Designing an antibody against the OCT domain of Obg

The surface covered on the OCT domain of the GTPase Obg from Lacticaseibacillus casei is a hydrophobic patch where helices meet a strand near the end of the domain, with charged side chains around it. The binder is an antibody Fv. All structures and binding outcomes here are computed predictions, untested by experiment.

Target sequence: YKYQPEPALKVTRDSDGTFVLTGDKIERAFKMANLDHEDGAMRFARQLRSMGVDDALRDAGAESGDLVAIDDFTFEFVE

Starting antibody: VH: EVQLVESGAEVKKPGSSVKVSCKASGDTFSDYVFSWVRQAPGQGLEWMGGILPIYGTANYAQKFQGRVTITADESTSTAYMELSSLRSEDTAVYYCARRGGRLIEFFRTKFYLAVWGQGTTVTVSS VL: QSALTQPASVSGSLGQSVTISCTGSSSDIRSLVQLSWYQQHPGKAPNLMIYDKNRASGVSNRFSGSKSGNTASLTISGLQAEDEADYYCSSYRGKSDIVFGGGTKLTVL

Here is the predicted structure of the unmutated complex.
Amino acid sequence: YKYQPEPALKVTRDSDGTFVLTGDKIERAFKMANLDHEDGAMRFARQLRSMGVDDALRDAGAESGDLVAIDDFTFEFVE
Amino acid sequence: EVQLVESGAEVKKPGSSVKVSCKASGDTFSDYVFSWVRQAPGQGLEWMGGILPIYGTANYAQKFQGRVTITADESTSTAYMELSSLRSEDTAVYYCARRGGRLIEFFRTKFYLAVWGQGTTVTVSS
Amino acid sequence: QSALTQPASVSGSLGQSVTISCTGSSSDIRSLVQLSWYQQHPGKAPNLMIYDKNRASGVSNRFSGSKSGNTASLTISGLQAEDEADYYCSSYRGKSDIVFGGGTKLTVL
Repeated sequence: YKYQPEPALKVTRDSDGTFVLTGDKIERAFKMANLDHEDGAMRFARQLRSMGVDDALRDAGAESGDLVAIDDFTFEFVE
Repeated sequence: EVQLVESGAEVKKPGSSVKVSCKASGDTFSDYVFSWVRQAPGQGLEWMGGILPIYGTANYAQKFQGRVTITADESTSTAYMELSSLRSEDTAVYYCARRGGRLIEFFRTKFYLAVWGQGTTVTVSS
Repeated sequence: QSALTQPASVSGSLGQSVTISCTGSSSDIRSLVQLSWYQQHPGKAPNLMIYDKNRASGVSNRFSGSKSGNTASLTISGLQAEDEADYYCSSYRGKSDIVFGGGTKLTVL
């Protein structure tokens, strides 16, 4: 079990209910991702899971169908 | 290339139910969302609900909650929409449509309706 | 619940350009998430034209989409007779909730 220093992963919520992900590791991973291609999106999804993003979203109250944003990228959370 | 073929036109009496089918061919079925959209004569497009077949879960527009049931049969690659307690204002063309994106791990990134069925005319008259 | 507002009709002459607007509510910042445009000819199913800034497969480069603030625009250049149709914008609001605009009838003069 590894403690991540601040700012690691933060989950906040916009006024419209969208979950917003921030943190150095998340933002760097996003900048390196090739989201134009399915393989790139798959690698990015696995990377987010390894950072505990799915658990953090769940803990913040996200349900299947909720929108999640990282910078200008938006995806739908699915259980 | 995926094609969506819907069941034939229906004439129904008020108070009855209709069940429209949407058979997908030419591509995978279970990990795409299928939506139902209707259009009354001279009116705009109205989303009714959708289903992700791999999980079997459906979501419905508030207006149709309680009257619409959307299901999917993975073995036949067919989605279904059943509308009950029909009224004359339910006279419309009912379209099925598939979203452009498939499920990738715990998220989806494509939300547009990429492929449309030909539409099923349902007429409700006494 | 947010609505997408479109003009009821627009018109343009052959060879000219027209722009169809689609405006979301300011109380719903995400009202234009992955804003898309559909073309519908009479008696036919809708056809996807634009999703965000991308043209769907087989769509002429005379069609382009843009967004500024809570307003998206479909621009059709070099108008042709076959462009006469109804046009709908649509956005996604999460949990499978798809919202359509009221539609815009394009008349080609």

Numbering is sequential along each chain and follows no antibody scheme. At the start, the third heavy-chain loop, CDR-H3, lays Phe106 and Phe107 against target Ala45 and Phe75, and its backbone hydrogen-bonds to that of target Glu76 and Val78. The light chain covers target Leu67 and nearby acidic residues. Each variant is built on and compared with the running best, initially this design.

1. The heavy chain takes proline in place of Arg102, glycine in place of Phe106 and methionine in place of Phe107. The predicted effect is neutral, and the starting design stays. Proline gives up a salt bridge to target Glu38. Glycine loses the ring's broad packing but keeps the backbone bond to target Val78, while methionine still covers target Ala45 and Phe75 and adds Phe44. The ring at heavy-chain 106 therefore seems dispensable in this combination.

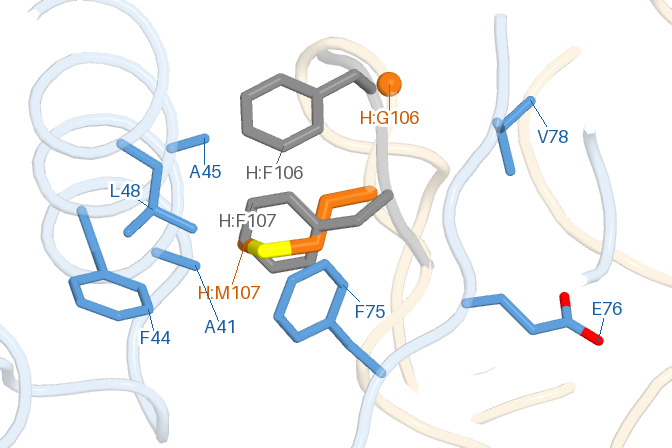
Glycine and methionine in place of heavy-chain Phe106 and Phe107, with old side chains gray, new ones orange and target residues, including Phe44, Ala45 and Phe75, blue. Each close-up shows one of several predicted models, with close polar atoms joined by dashes; only those that persist from model to model count as bonds in the text.

2. This variant has asparagine in place of heavy-chain Arg102, alanine in place of light-chain Arg30 and phenylalanine in place of light-chain Gly94. The modelled interface probably deteriorates, and none is kept. The arginines' salt bridges, to target Glu38 and Asp14 respectively, disappear, and the new ring only grazes the target. Lost charge pairing is a plausible cause, though no substitution is isolated.

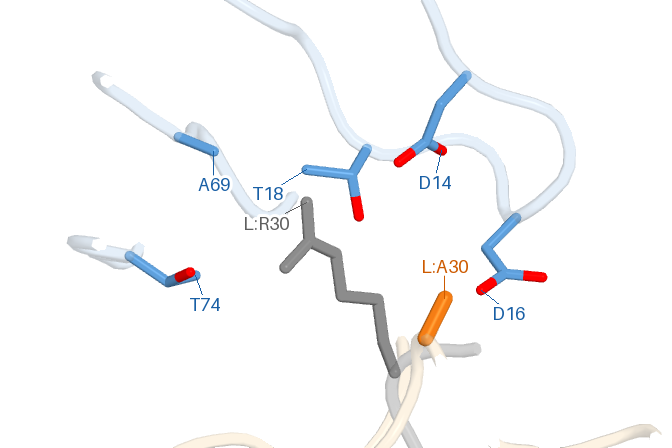
Alanine in place of light-chain Arg30, near target Asp14, Asp16 and Thr18.

3. Isoleucine goes in place of heavy-chain Phe106, with histidine in place of light-chain Tyr92 and tyrosine in place of light-chain Gly94. Predicted binding is about the same, so the running best stands. Isoleucine retains contact with target Asp54 and Phe77, along with the backbone bond. Histidine loses a hydrogen bond to target Glu76, but light-chain Ser96 gains one, perhaps compensating.

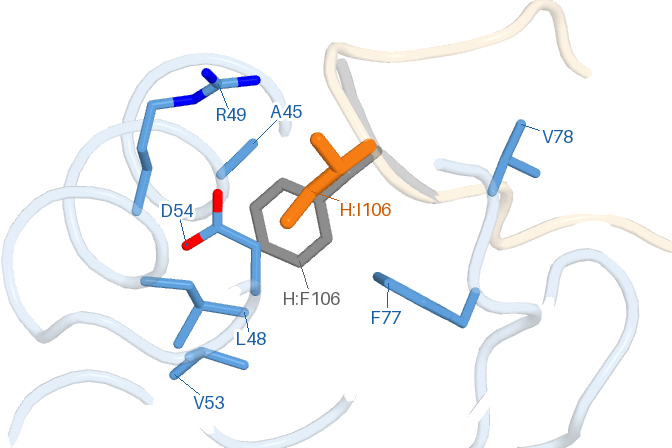
Isoleucine in place of heavy-chain Phe106, near target Asp54, Phe77 and Val78.

4. Lysine in place of heavy-chain Arg108 leaves the modelled interface about as good as before and is not adopted. Lysine preserves both the backbone bond and the salt bridge to target Glu76 and also touches target Val78, while heavy-chain Arg102 loses its salt bridge. The positive side chains appear roughly interchangeable at 108.

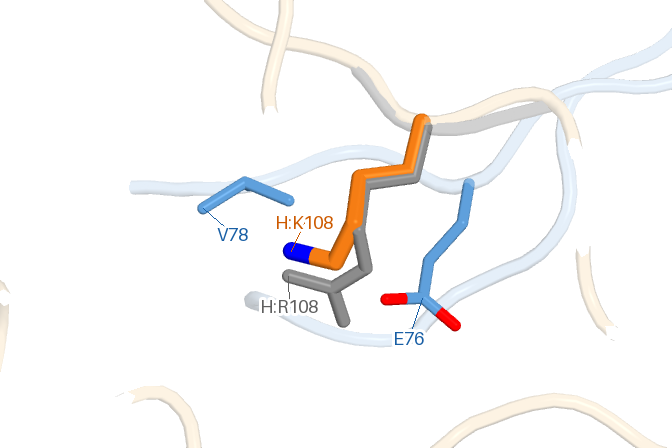
Lysine in place of heavy-chain Arg108, beside target Glu76 and Val78.

5. Lysine in place of heavy-chain Phe106, histidine in place of heavy-chain Phe107 and arginine in place of light-chain Lys95 are together predicted to diminish binding, and are dropped. The antibody has no reliable placement, so new contacts cannot be read. The original rings sit among target Ala45, Leu48, Phe75 and Phe77, where charged or polar groups would probably shed water for little return.

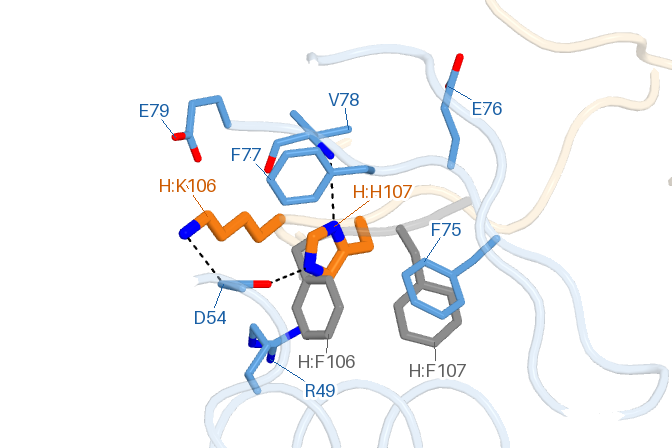
Lysine and histidine in place of heavy-chain Phe106 and Phe107, with target Asp54, Phe75 and Phe77.

6. With lysine in place of heavy-chain Phe107 and serine in place of light-chain Ile29, the antibody is less likely to bind, by the model, and the starting design remains. Again the pose is uncertain. Light-chain Ile29 only brushes the target beforehand, whereas heavy-chain Phe107 rests on target Ala45 and Phe75, so a charge on that nonpolar patch is the likelier cause.

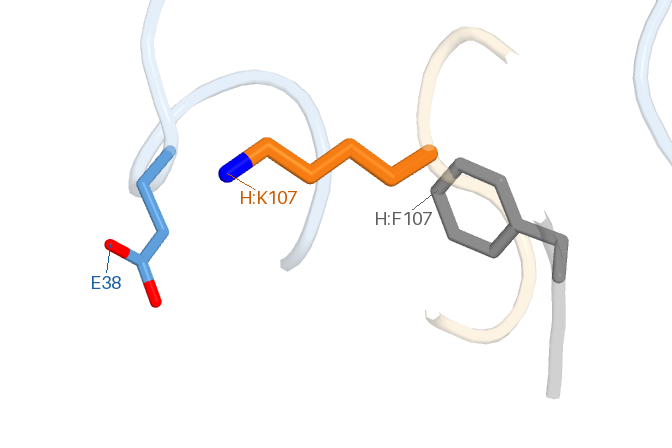
Lysine in place of heavy-chain Phe107, with target Glu38 and the old binder overlaid on the new pose.

7. The heavy chain receives glycine in place of Phe106 and isoleucine in place of Arg108. The modelled interface improves greatly, and this becomes the running best. Both positions keep their backbone bonds, although glycine loses the ring's packing. Isoleucine trades the salt bridge with target Glu76 for nonpolar contact with target Val78, and heavy-chain Phe107 and Thr109 newly reach target Phe77 and Phe75, respectively. Beta-branched residues such as isoleucine favor an extended backbone, which may suit pairing with the target strand. Glycine also appears in the neutral variant 1, which points toward isoleucine without isolating it.

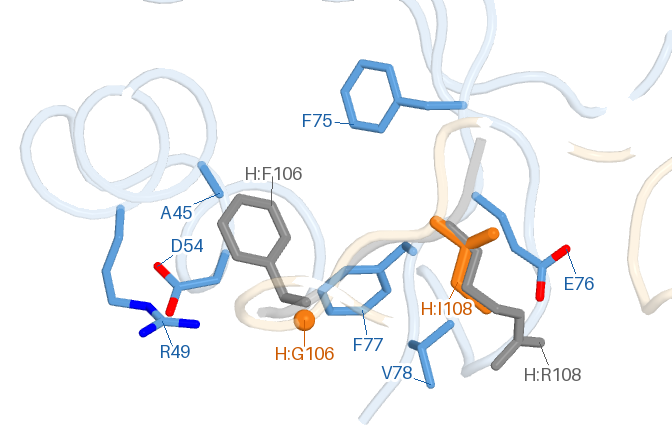
Glycine and isoleucine in place of heavy-chain Phe106 and Arg108, along target Phe75, Glu76, Phe77 and Val78.

8. Glutamine in place of heavy-chain Glu105 comes with isoleucine in place of light-chain Gly94. The predicted effect is slightly negative, and neither is retained. In the running best, the glutamate forms salt bridges with target Arg46 and Arg49; neutral glutamine makes only hydrogen bonds there. Isoleucine meets target Gly17, while light-chain Tyr92 loses its hold on target Glu76. Either loss could contribute.

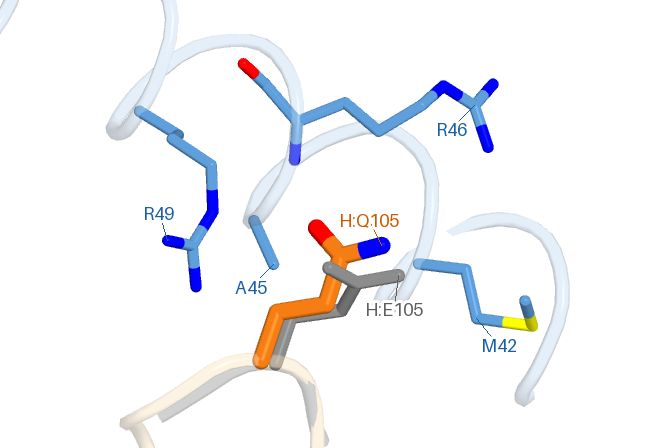
Glutamine in place of heavy-chain Glu105, near target Ala45, Arg46 and Arg49.

9. Arginine goes in place of both heavy-chain Tyr55 and heavy-chain Ile108. This is predicted to diminish binding sharply, so variant 7 stands. At 55, packing against target Val78 and Glu79 gives way to a hydrogen bond to the latter's backbone. At 108, the salt bridge to target Glu76 returns, but heavy-chain Thr109 leaves target Phe75 and heavy-chain Arg102 loses its pairing with target Glu38. The substitutions' shares are unknown, but restoring a salt bridge evidently guarantees no gain.

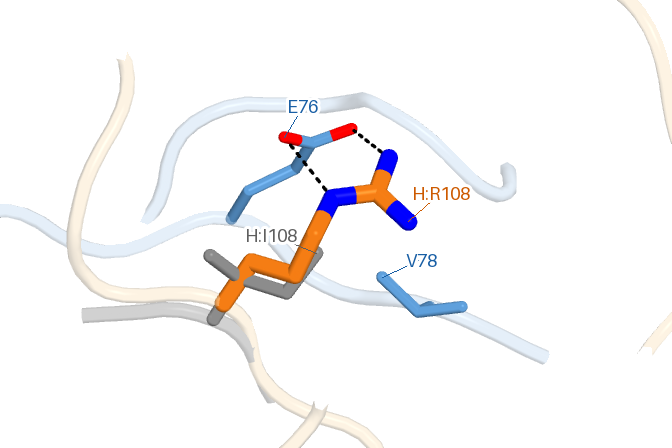
Arginine in place of heavy-chain Ile108, beside target Glu76 and Val78.

10. The heavy chain takes leucine in place of Ile104, phenylalanine in place of Gly106 and serine in place of Thr109. By the model, this variant is more likely to bind, and all three carry forward. The restored ring nestles among target Leu48, Arg49, Val53, Asp54, Phe75 and Phe77. Leucine covers target Ala41 and Met42 just as isoleucine does, and serine keeps target Phe73 but loses Phe75. Burial of the ring is the most visible gain, though its effect is not separated from the others.

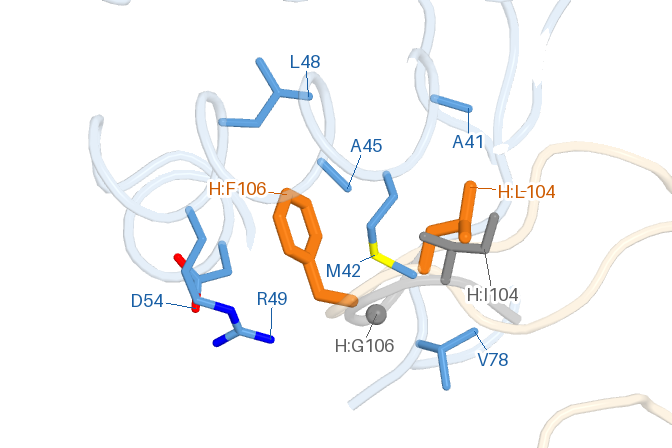
Phenylalanine and leucine in place of heavy-chain Gly106 and Ile104, with target Ala41, Met42, Leu48 and Arg49.

11. With aspartate in place of both heavy-chain Leu103 and heavy-chain Glu105, the modelled interface deteriorates severely, and variant 10 remains the running best. No dependable pose emerges, leaving only the old contacts as a guide. Leucine lies against target Val78, a poor partner for a charge. Glutamate pairs with target Arg46 and Arg49, which the shorter aspartate may struggle to reach.

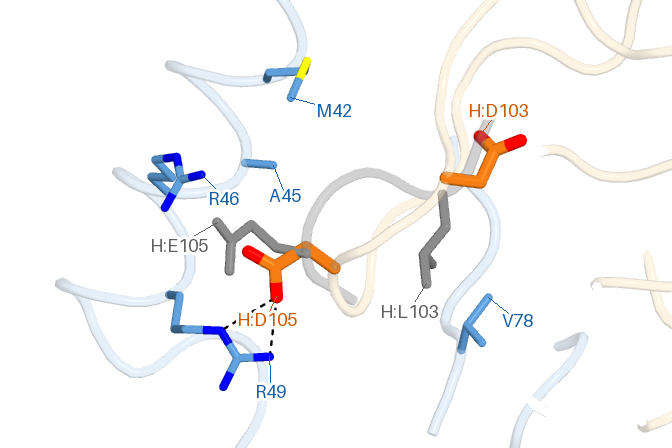
Aspartate in place of heavy-chain Leu103 and Glu105, with target Arg46, Arg49 and Val78.

12. The predicted effect of leucine in place of heavy-chain Tyr55 is probably negative, and tyrosine stays. Leucine still touches target Val78 but no longer Glu79, suggesting that the larger, flat ring covers this end of the target better.

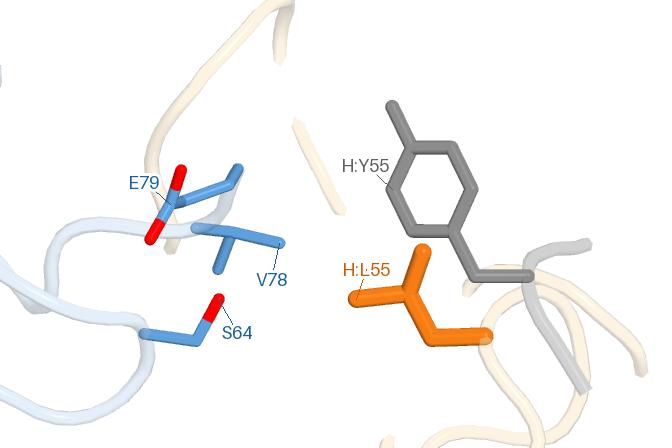
Leucine in place of heavy-chain Tyr55, near target Val78 and Glu79.

13. Here the heavy chain has arginine in place of Tyr55, glutamine in place of Arg99 and isoleucine in place of Leu104. The modelled interface probably deteriorates, and the running best is unchanged. Glutamine forfeits the salt bridge to target Glu76. The new arginine touches target Val78 and hydrogen-bonds to the backbone of target Glu79. Isoleucine keeps contact with target Ala41 and Met42, making it the least likely cause.

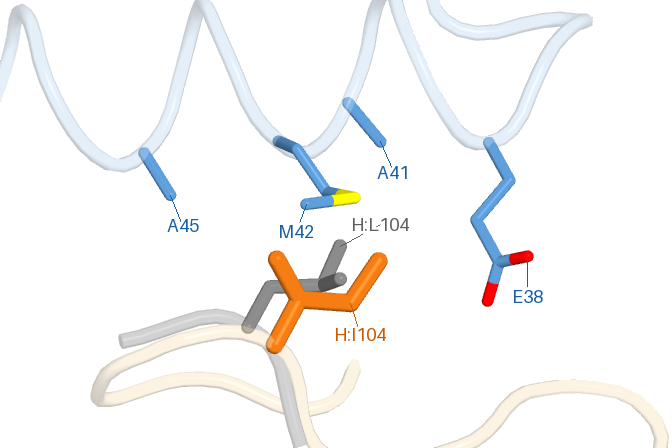
Isoleucine in place of heavy-chain Leu104, near target Ala41 and Met42.

14. Aspartate in place of heavy-chain Tyr32 is predicted to boost binding and joins the running best. Tyrosine only skims target Glu38, and aspartate makes no lasting contact with the target. The gain belongs to this lone substitution, but the contacts do not explain it.

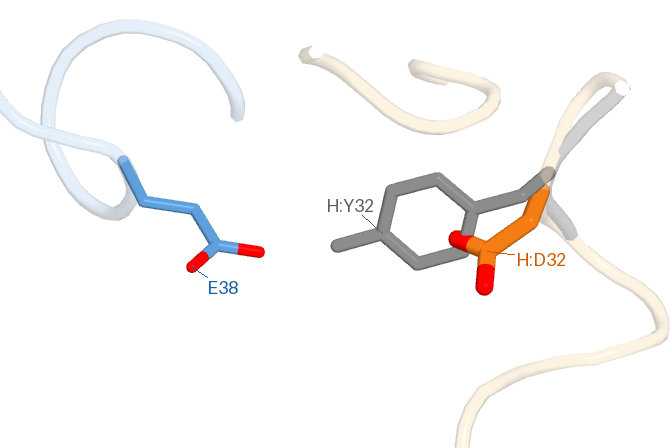
Aspartate in place of heavy-chain Tyr32, with target Glu38.

15. Arginine in place of heavy-chain Tyr55 and glutamine in place of heavy-chain Arg99 make the antibody less likely to bind, by the model, and are set aside. Arginine keeps contact with target Val78 and bonds to the backbone of target Glu79, but glutamine again loses the salt bridge to target Glu76, and heavy-chain Phe111 slips off target Leu67 and Thr74. This supports the pair as the liability in variant 13, without showing which matters more.

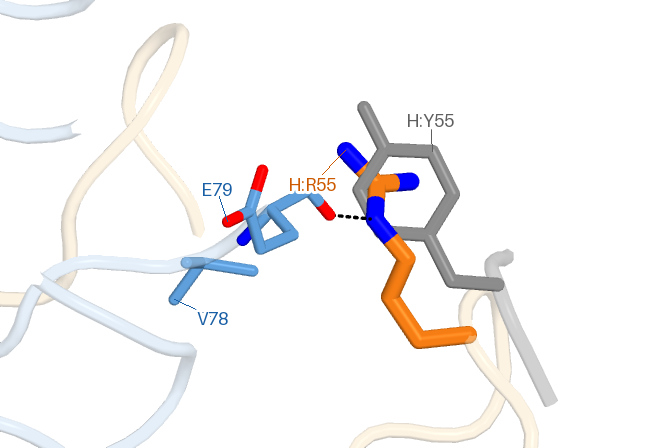
Arginine in place of heavy-chain Tyr55, beside target Val78 and Glu79.

The overall best is variant 14, which has a confidently modelled interface and is predicted to be far more likely to bind than the start. Its heavy chain carries aspartate in place of Tyr32, leucine in place of Ile104, isoleucine in place of Arg108 and serine in place of Thr109. Its light chain is unchanged.

Final antibody: VH: EVQLVESGAEVKKPGSSVKVSCKASGDTFSDDVFSWVRQAPGQGLEWMGGILPIYGTANYAQKFQGRVTITADESTSTAYMELSSLRSEDTAVYYCARRGGRLLEFFISKFYLAVWGQGTTVTVSS VL: QSALTQPASVSGSLGQSVTISCTGSSSDIRSLVQLSWYQQHPGKAPNLMIYDKNRASGVSNRFSGSKSGNTASLTISGLQAEDEADYYCSSYRGKSDIVFGGGTKLTVL

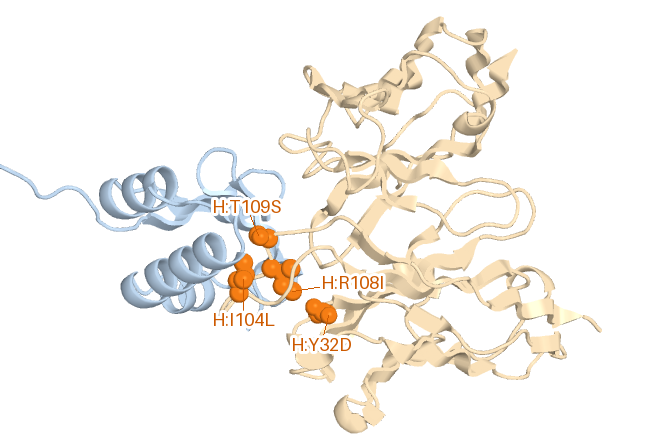
The whole final complex, with the target pale blue, the binder pale orange and side chains that differ from the start as orange spheres.

Against this target, the predictions favor a largely hydrophobic CDR-H3 whose backbone at heavy-chain 106 and 108 pairs with target Val78 and Glu76. The best combinations have isoleucine at heavy-chain 108, phenylalanine at 106 and 107 over the patch around target Phe75, and leucine at heavy-chain 103 and 104. Glycine or isoleucine at 106 and methionine at 107 are tolerated in the combinations tried.

Around that core, the predictions favor complementary charges: heavy-chain Glu105 facing target Arg46 and Arg49, heavy-chain Arg99 facing target Glu76, and probably light-chain Arg30 facing target Asp14 and Asp16. They also lean toward tyrosine at heavy-chain 55 and, for no visible reason, prefer aspartate at heavy-chain 32. They disfavor variants that put charge at heavy-chain 55, 103, 106 or 107, or return arginine to 108, although each of these warnings rests on substitutions made in combination.